Side-Chain Replacements in a Minibinder Against a Bacterial Four-Helix Bundle Protein

The target was a bacterial four-helix bundle protein, with the sequence: MNRFKNLVVWKQALDLSVEVYRVTENFPKKEVYGLASQMQRAGVSVPSNIAEGAARNHDGEFYHFLGIACGSAAELYTQTMIARELEYITRAQSDKITSELDHIMNRIFRLQEQLETKHKKRPARS

The starting design was a three-helix minibinder: MTEIVKAAKAFVRALFSGDEEAYEKAKKELYEDIKEFIKNGGSPEDLNKLLDSITKAMEEILQ

Predicted structure:
């Protein structure tokens, strides 16, 4: 039952990674092995690490892979800011991607809080 | 150049801190540094190096 919640954030991350492939499709050719490739890689890394953590069936390992996924999401966030400023994507495309990334990172953070509370290693945080 | 890498590291640290105010501030500062870099006419080669440095900085923090 708890794995269903993890599958929701995984599905969100998967859908976003597909959107990243779609928006980077029209980048200038000089970016095929540059920004476009890096965004696609970071985008795929998010759902991949969520799935890896969930498959390990260990709370400590799940916490660790969620951290990696969150870092990949922050990386993609930064790359999206760059793409927007270079005008490779529209403001609407950028806002959609960064909004989805904010939602995903927040879900990951909440999952990590739940894992911390279960182990009682730290006081609750705001 | 080095300011953007520092800003990217600060952004990731703020994310993992759980401090929402620090996170929003770090996002704004990173974005302003990106805008300034691009405004000053960074070459395509410089942009590729910047992207590699940001990626490596993110990997370093998550290690």
């Amino acid at each position: 039952m708890n794995r269903f919640k993890n599958l929701v954030v995984w599905k969100q991350a998967l859908d976003l990674s597909v959107e990243v492939y779609r928006v980077t499709e029209n980048f200038p050719k000089k970016e095929v092995y540059g920004l476009a490739s890096q965004m696609q890689r970071a985008g795929v890394s998010v759902p991949s690490n969520i799935a890896e953590g969930a498959a390990r069936n260990h709370d400590g390992e799940f916490y660790h892979f969620l951290g990696i996924a969150c870092g990949s999401a922050a990386e993609l966030y930064t790359q999206t800011m760059i793409a927007r400023e270079l005008e490779y994507i529209t403001r609407a495309q950028s806002d959609k991607i960064t909004s989805e990334l904010d939602h995903i990172m927040n879900r990951i953070f909440r999952l990590q809080e739940q894992l911390e509370t279960k182990h009682k290693k730290r006081p609750a945080r705001s | 150049m080095t300011e953007i890498v520092k800003a990217a590291k600060a952004f990731v640290r703020a994310l993992f801190s759980g401090d929402e105010e620090a996170y929003e501030k770090a996002k704004k500062e990173l974005y302003e540094d990106i805008k300034e870099f691009i405004k000053n006419g960074g070459s395509p080669e410089d942009l590729n190096k910047l992207l590699d440095s940001i990626t490596k900085a993110m990997e370093e923090i998550l290690q």

The site was almost entirely helical. It included the target's small residues Gly67, Cys70, Gly71 and Ala74, the larger Tyr77, Met81, Ile82, Met105 and Phe109, and charged residues such as Glu31, Arg84 and Asp102. All structures and binding effects described here were computed, and would need confirming by experiment.

The first design changed binder Pro44, in helix 3, to His. The proline had no assignable contacts, because the starting binder could not be placed reliably on the target. With this replacement, predicted binding rose sharply. His44 lay against target Lys30 and Glu31 and hydrogen-bonded to the latter. Proline restricts the backbone and lacks an amide hydrogen, so its removal may have mattered as much as these contacts. This design became the running best.

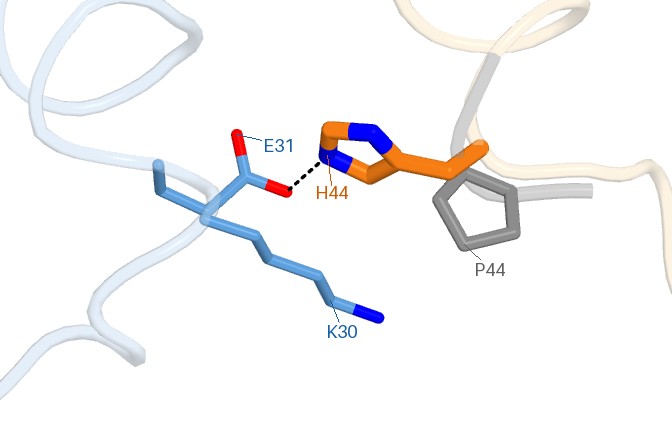
Pro44 to His beside target Lys30 and Glu31, with the old side chain in gray, the new one in orange and target residues in blue. Here and below, any dashes link polar atoms that lie close in one sampled model; the text follows the consensus of the predictions, so the two can differ.

In binder helix 2, Lys27 rested on target Tyr77 and formed a salt bridge with Asp102. The Lys27 to Asn variant was built from the running best, and was predicted to be much the weaker binder. It no longer had a dependable position on the target. Short, neutral asparagine probably could neither reach the aspartate nor cover the ring. Lys27 was kept.

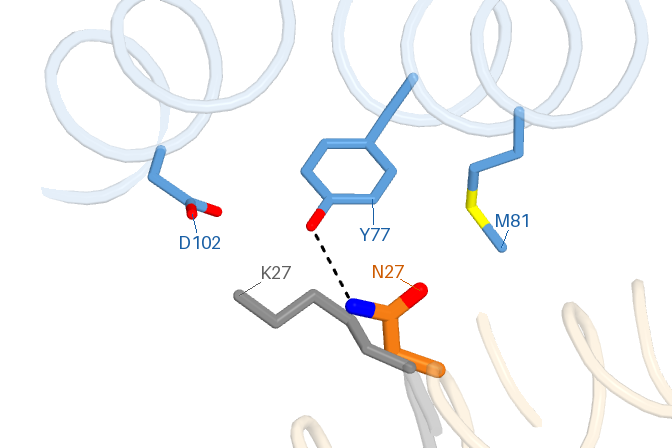
Lys27 to Asn, with target Tyr77, Met81 and Asp102.

Binder Leu62, which touched target Ile68 and Gly71 from the end of helix 3, was changed to Val. The replacement was computed to be favorable for binding. Valine kept the contact with Ile68 and met Gly67 in place of Gly71, suggesting that a compact side chain sat more easily on this glycine-rich surface. Val62 was carried forward.

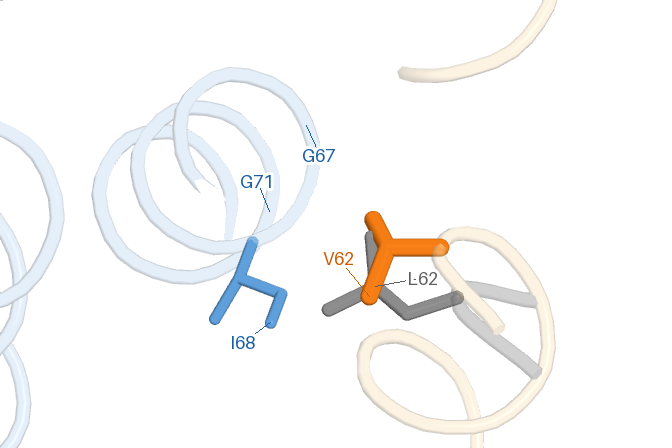
Leu62 to Val, with target Gly67, Ile68 and Gly71.

Earlier in the same helix, binder Leu51 lay against target Leu35 and Gln38. In the prediction, the Leu51 to Ala variant performed far worse than the running best. Alanine only grazed target Glu75 and Gln79, and distant contacts changed too: binder His44 lost its packing against target Glu31, while binder Leu47 and Met58 met target Ile82 and Gly71. Removing the leucine's bulk apparently let the binder shift into a poorer position. Leu51 stayed.

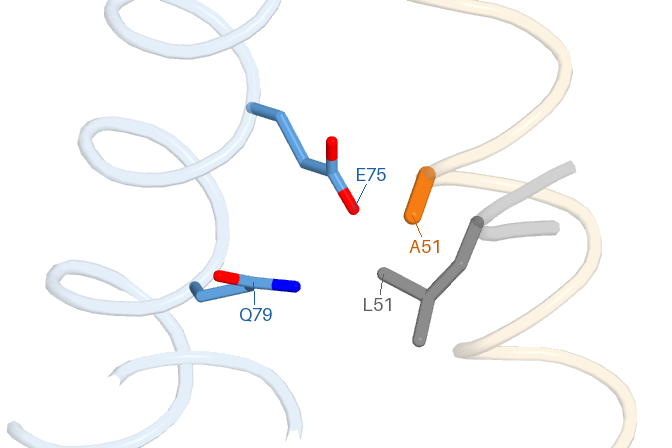
Leu51 to Ala, with the old binder laid onto the new pose, beside target Glu75 and Gln79.

In helix 1, binder Val12 scarcely reached target Ala74. When Val12 to Leu was introduced, the modelled complex was tighter. Leucine extended across target Cys70, Gly71 and Ala74. Such small residues leave a shallow hollow on a helix, which the longer side chain probably filled, and leucine also favors helices more than valine does. Leu12 joined the running best.

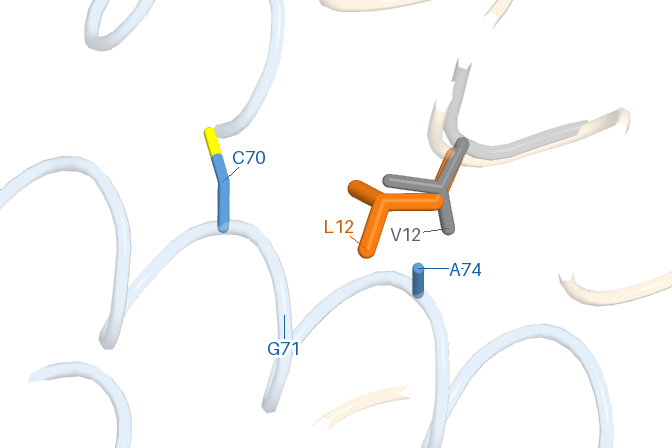
Val12 to Leu, with target Cys70, Gly71 and Ala74.

Binder Gly18, a loop residue, made only glancing contact with target Phe109. Changing Gly18 to Trp was expected to make binding much weaker. The indole reached target Phe109, Glu113 and Arg125, but binder Leu12 came away from target Cys70. The loop may have needed a backbone shape that glycine adopts easily, or the ring may have displaced helix 1. Gly18 was retained.

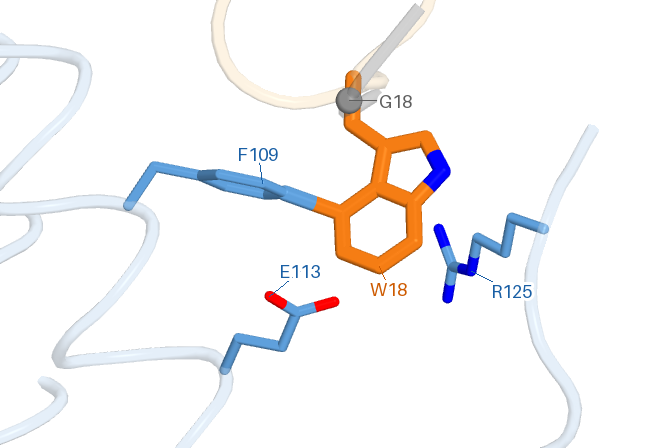
Gly18 to Trp, with target Phe109, Glu113 and Arg125.

Binder Phe11, in helix 1, sat among target Ala74, Tyr77 and Met105. Given Phe11 to Trp, predicted binding dropped. Tryptophan touched the same residues, but binder Leu12 lost target Cys70 and Gly71, and binder Asp52 lost a hydrogen bond to target Gln38. The larger ring seemingly propped the surfaces apart, and Phe11 remained.

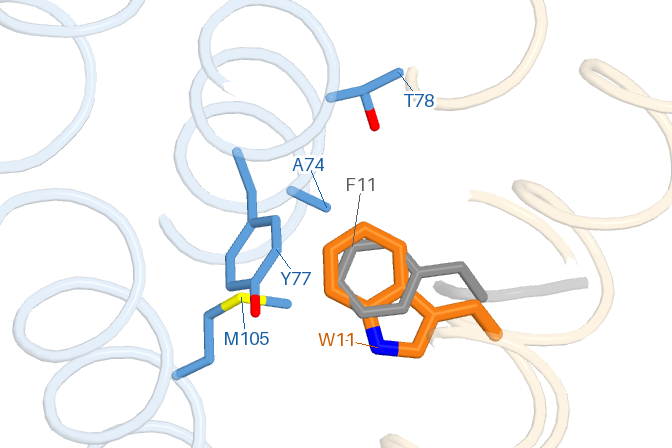
Phe11 to Trp, with target Ala74, Tyr77, Thr78 and Met105.

The next design combined Ser17 to Ala, Tyr31 to Glu and Ile54 to Leu, one in each binder helix. Ser17 had no lasting target contact, Tyr31 touched target Met81 and Glu85 and hydrogen-bonded to Arg84 and Glu85, and Ile54 rested on target Thr78. Built from the running best, this variant was predicted to be the stronger binder.

Ala17 likewise had no regular partner. Binder Glu31 stayed on target Met81 and formed a salt bridge with Arg84, while Leu54 covered target Glu75 as well as Thr78. Elsewhere, binder Phe16 gained target Gly67, Asp52 lost its hydrogen bond to target Gln38, and Met58 left target Ala74. Charge pairing, broader packing or a steadier helix could each have helped, but no single replacement could be credited. All three were carried forward.

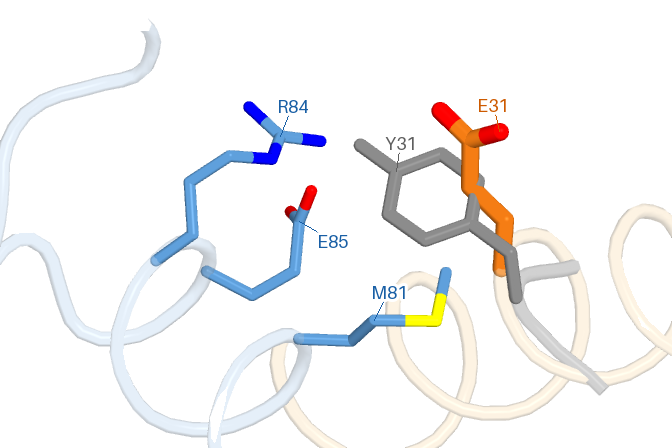
Tyr31 to Glu, with target Met81, Arg84 and Glu85.

Binder Leu12, spanning target Cys70, Gly71 and Ala74, was then changed to Thr. This was computed to be unfavorable for binding. Threonine reached only Ala74, and binder Leu15, Phe16 and Thr55 lost packing against target Phe109, Gly67 and Glu75, respectively. Like valine, threonine is short and branches near the backbone, so it probably left the hollow underfilled. Leu12 was kept.

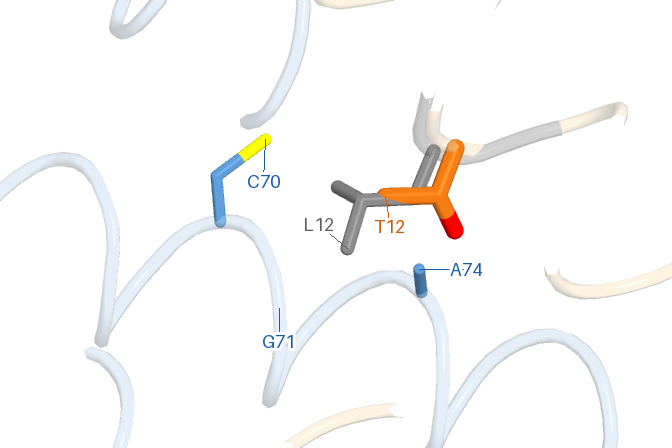
Leu12 to Thr, with target Cys70, Gly71 and Ala74.

Binder Leu50, in helix 3, only brushed target Ile82. The Leu50 to Phe variant was predicted to perform far worse than the running best. The ring settled against target Thr78 and Ile82, and binder Leu47 also met Ile82. In helix 1, however, Phe11 lost target Met105 and Leu12 lost target Cys70 and Gly71. Extra bulk under one helix may have lifted another, and the replacement was dropped.

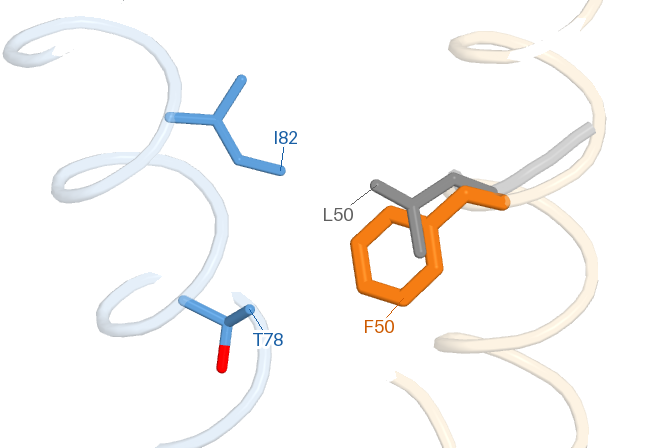
Leu50 to Phe, with target Thr78 and Ile82.

A turn further along, binder Leu54 lay on target Glu75 and Thr78. When Leu54 to Tyr was introduced, the modelled complex was much weaker. Tyrosine kept those contacts, added Ala74, and hydrogen-bonded to Thr78 and the Ala74 backbone. Meanwhile binder Leu12 lost target Cys70 and Gly71, and Leu15 lost target Phe109. The new bonds apparently could not repay the disturbance to helix 1, so Leu54 stayed.

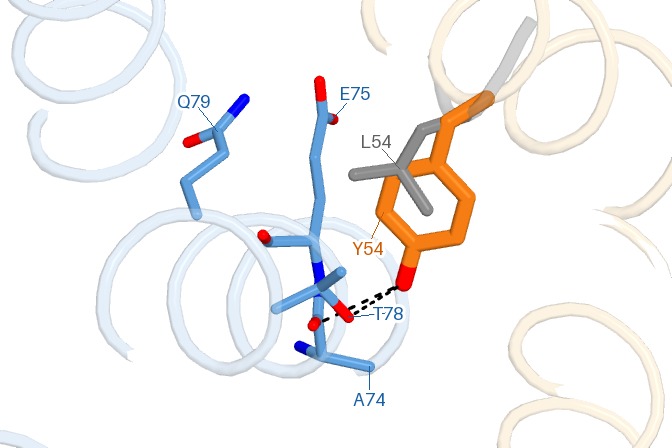
Leu54 to Tyr, with target Ala74, Glu75, Thr78 and Gln79.

Another design changed binder Leu12 to Phe, Glu31 to Asp and Val62 to Lys. Leu12 had covered target Cys70, Gly71 and Ala74, Glu31 had touched target Met81 and paired with Arg84, and Val62 had lain on target Gly67 and Ile68. Together, the replacements were expected to make binding far weaker. No reliable complex emerged, leaving no contacts to explain the result. A crowding ring, a shortened acid or a charge on a nonpolar surface might each have contributed. None was retained.

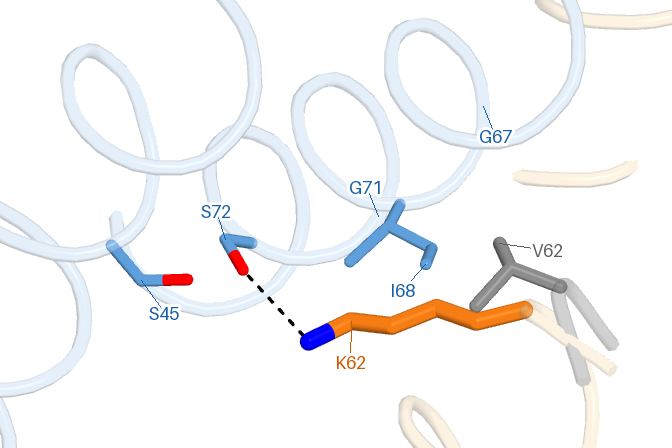
Val62 to Lys, with target Ser45, Gly67, Ile68, Gly71 and Ser72.

Binder Phe11 to Arg, Leu12 to Ala and Ile34 to Thr were also made together. Phe11 had touched target Ala74, Tyr77 and Met105, Leu12 had occupied the neighboring hollow, and Ile34, in helix 2, had met target Met81, Ile82 and Glu85. Predicted binding fell steeply. Arg11 lay on target Tyr77 and paired with Asp102, Ala12 hardly reached the target, and Thr34 kept the isoleucine's partners. Binder Phe16 left target Gly67, Lys27 left target Tyr77, and Glu31 lost its salt bridge. Reduced hydrophobic packing was a plausible cause, though the effects could not be separated. The running best stood.

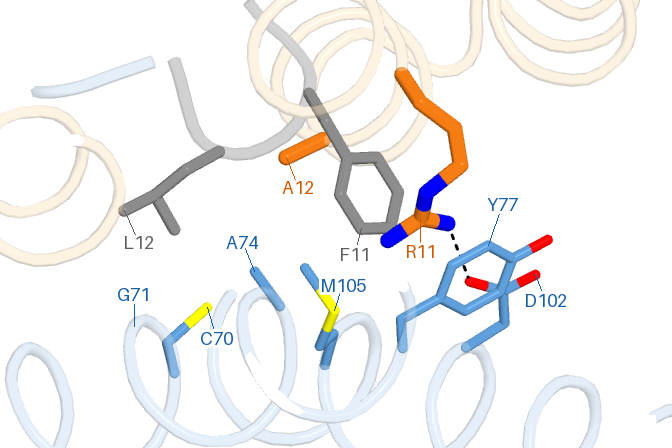
Phe11 to Arg and Leu12 to Ala, with target Cys70, Gly71, Ala74, Tyr77, Asp102 and Met105.

Binder His44 lay against target Lys30 and Glu31, with a hydrogen bond to the glutamate. The His44 to Gln variant was predicted to be neither clearly stronger nor weaker than the running best. Glutamine kept the hydrogen bond without the packing, and the binder's own Glu31 lost its salt bridge to target Arg84. The earlier gain at position 44 therefore seemed not to require a histidine ring. His44 was left in place.

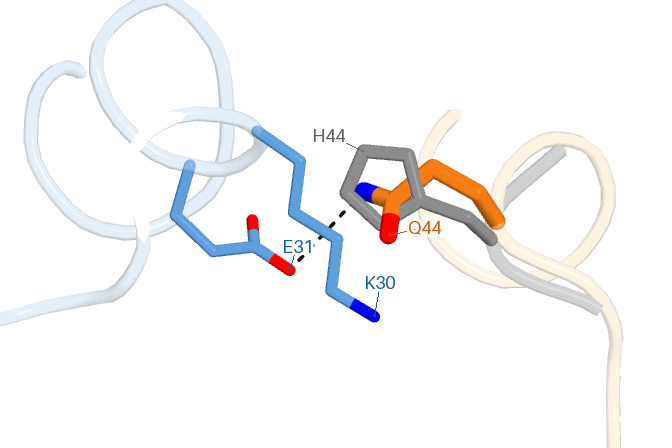
His44 to Gln, with target Lys30 and Glu31.

Binder Leu47, in helix 3, lightly touched target Glu31, Ile82 and Leu86. Leu47 to Met was computed to be roughly neutral for binding. Methionine made firmer contact with Ile82, while binder His44 lost its hydrogen bond to target Glu31. The changes may have cancelled, or both may have been minor. Leu47 remained.

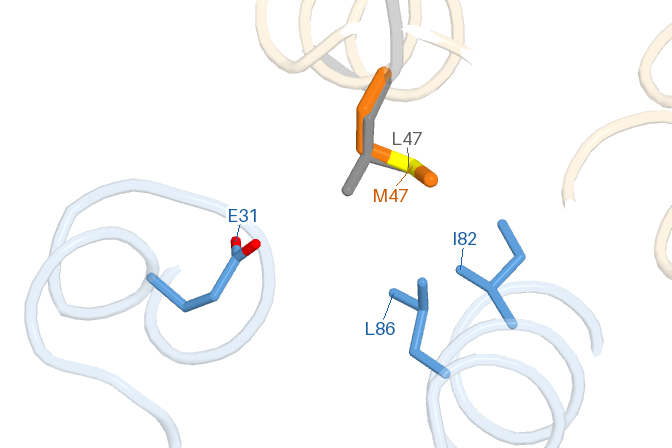
Leu47 to Met, with target Glu31, Ile82 and Leu86.

Binder Glu31, resting on target Met81 and paired with Arg84, was changed to Gln. In the prediction, this variant performed about on par with the running best. Glutamine stayed on Met81 and traded the salt bridge for a hydrogen bond to target Glu85, while binder Leu30 lost target Thr78. A negative charge thus appeared dispensable here, but Glu31 was kept.

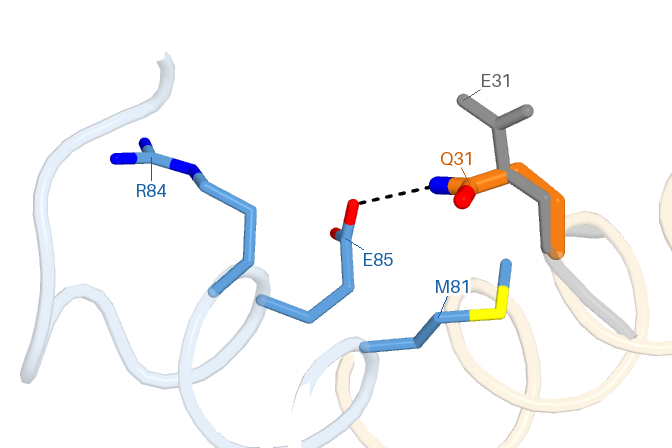
Glu31 to Gln, with target Met81, Arg84 and Glu85.

The best design overall carried Val12 to Leu, Ser17 to Ala, Tyr31 to Glu, Pro44 to His, Ile54 to Leu and Leu62 to Val. It was predicted to bind far better than the starting design, through a confidently modelled interface. Its sequence was: MTEIVKAAKAFLRALFAGDEEAYEKAKKELEEDIKEFIKNGGSHEDLNKLLDSLTKAMEEIVQ

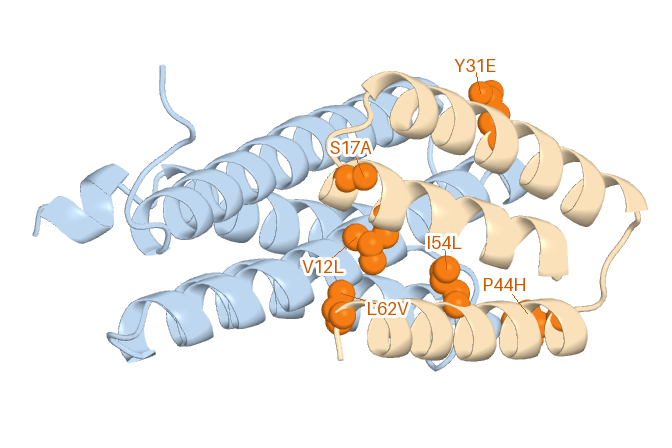
The whole final complex, with the target in pale blue, the binder in pale orange and side chains that differ from the start as orange spheres.

Against this target, the predictions favored hydrophobic side chains of closely matched size on the binder: Phe11 against target Tyr77 and Met105, Leu12 over target Cys70, Gly71 and Ala74, Leu51 on target Leu35, an aliphatic residue at 54 on target Thr78, and compact Val62 by target Gly67 and Ile68. They also favored Lys27 reaching target Asp102, glycine at loop position 18, and histidine or glutamine at 44. Binder position 31 accepted glutamate or glutamine, and 47 accepted leucine or methionine.

The predictions disfavored proline at 44, shorter side chains at 12, 27 and 51, and added aromatic bulk at 11, 18, 50 and 54. Each of those larger rings kept or gained contacts of its own, yet each cost binder Leu12 some of its packing against the target.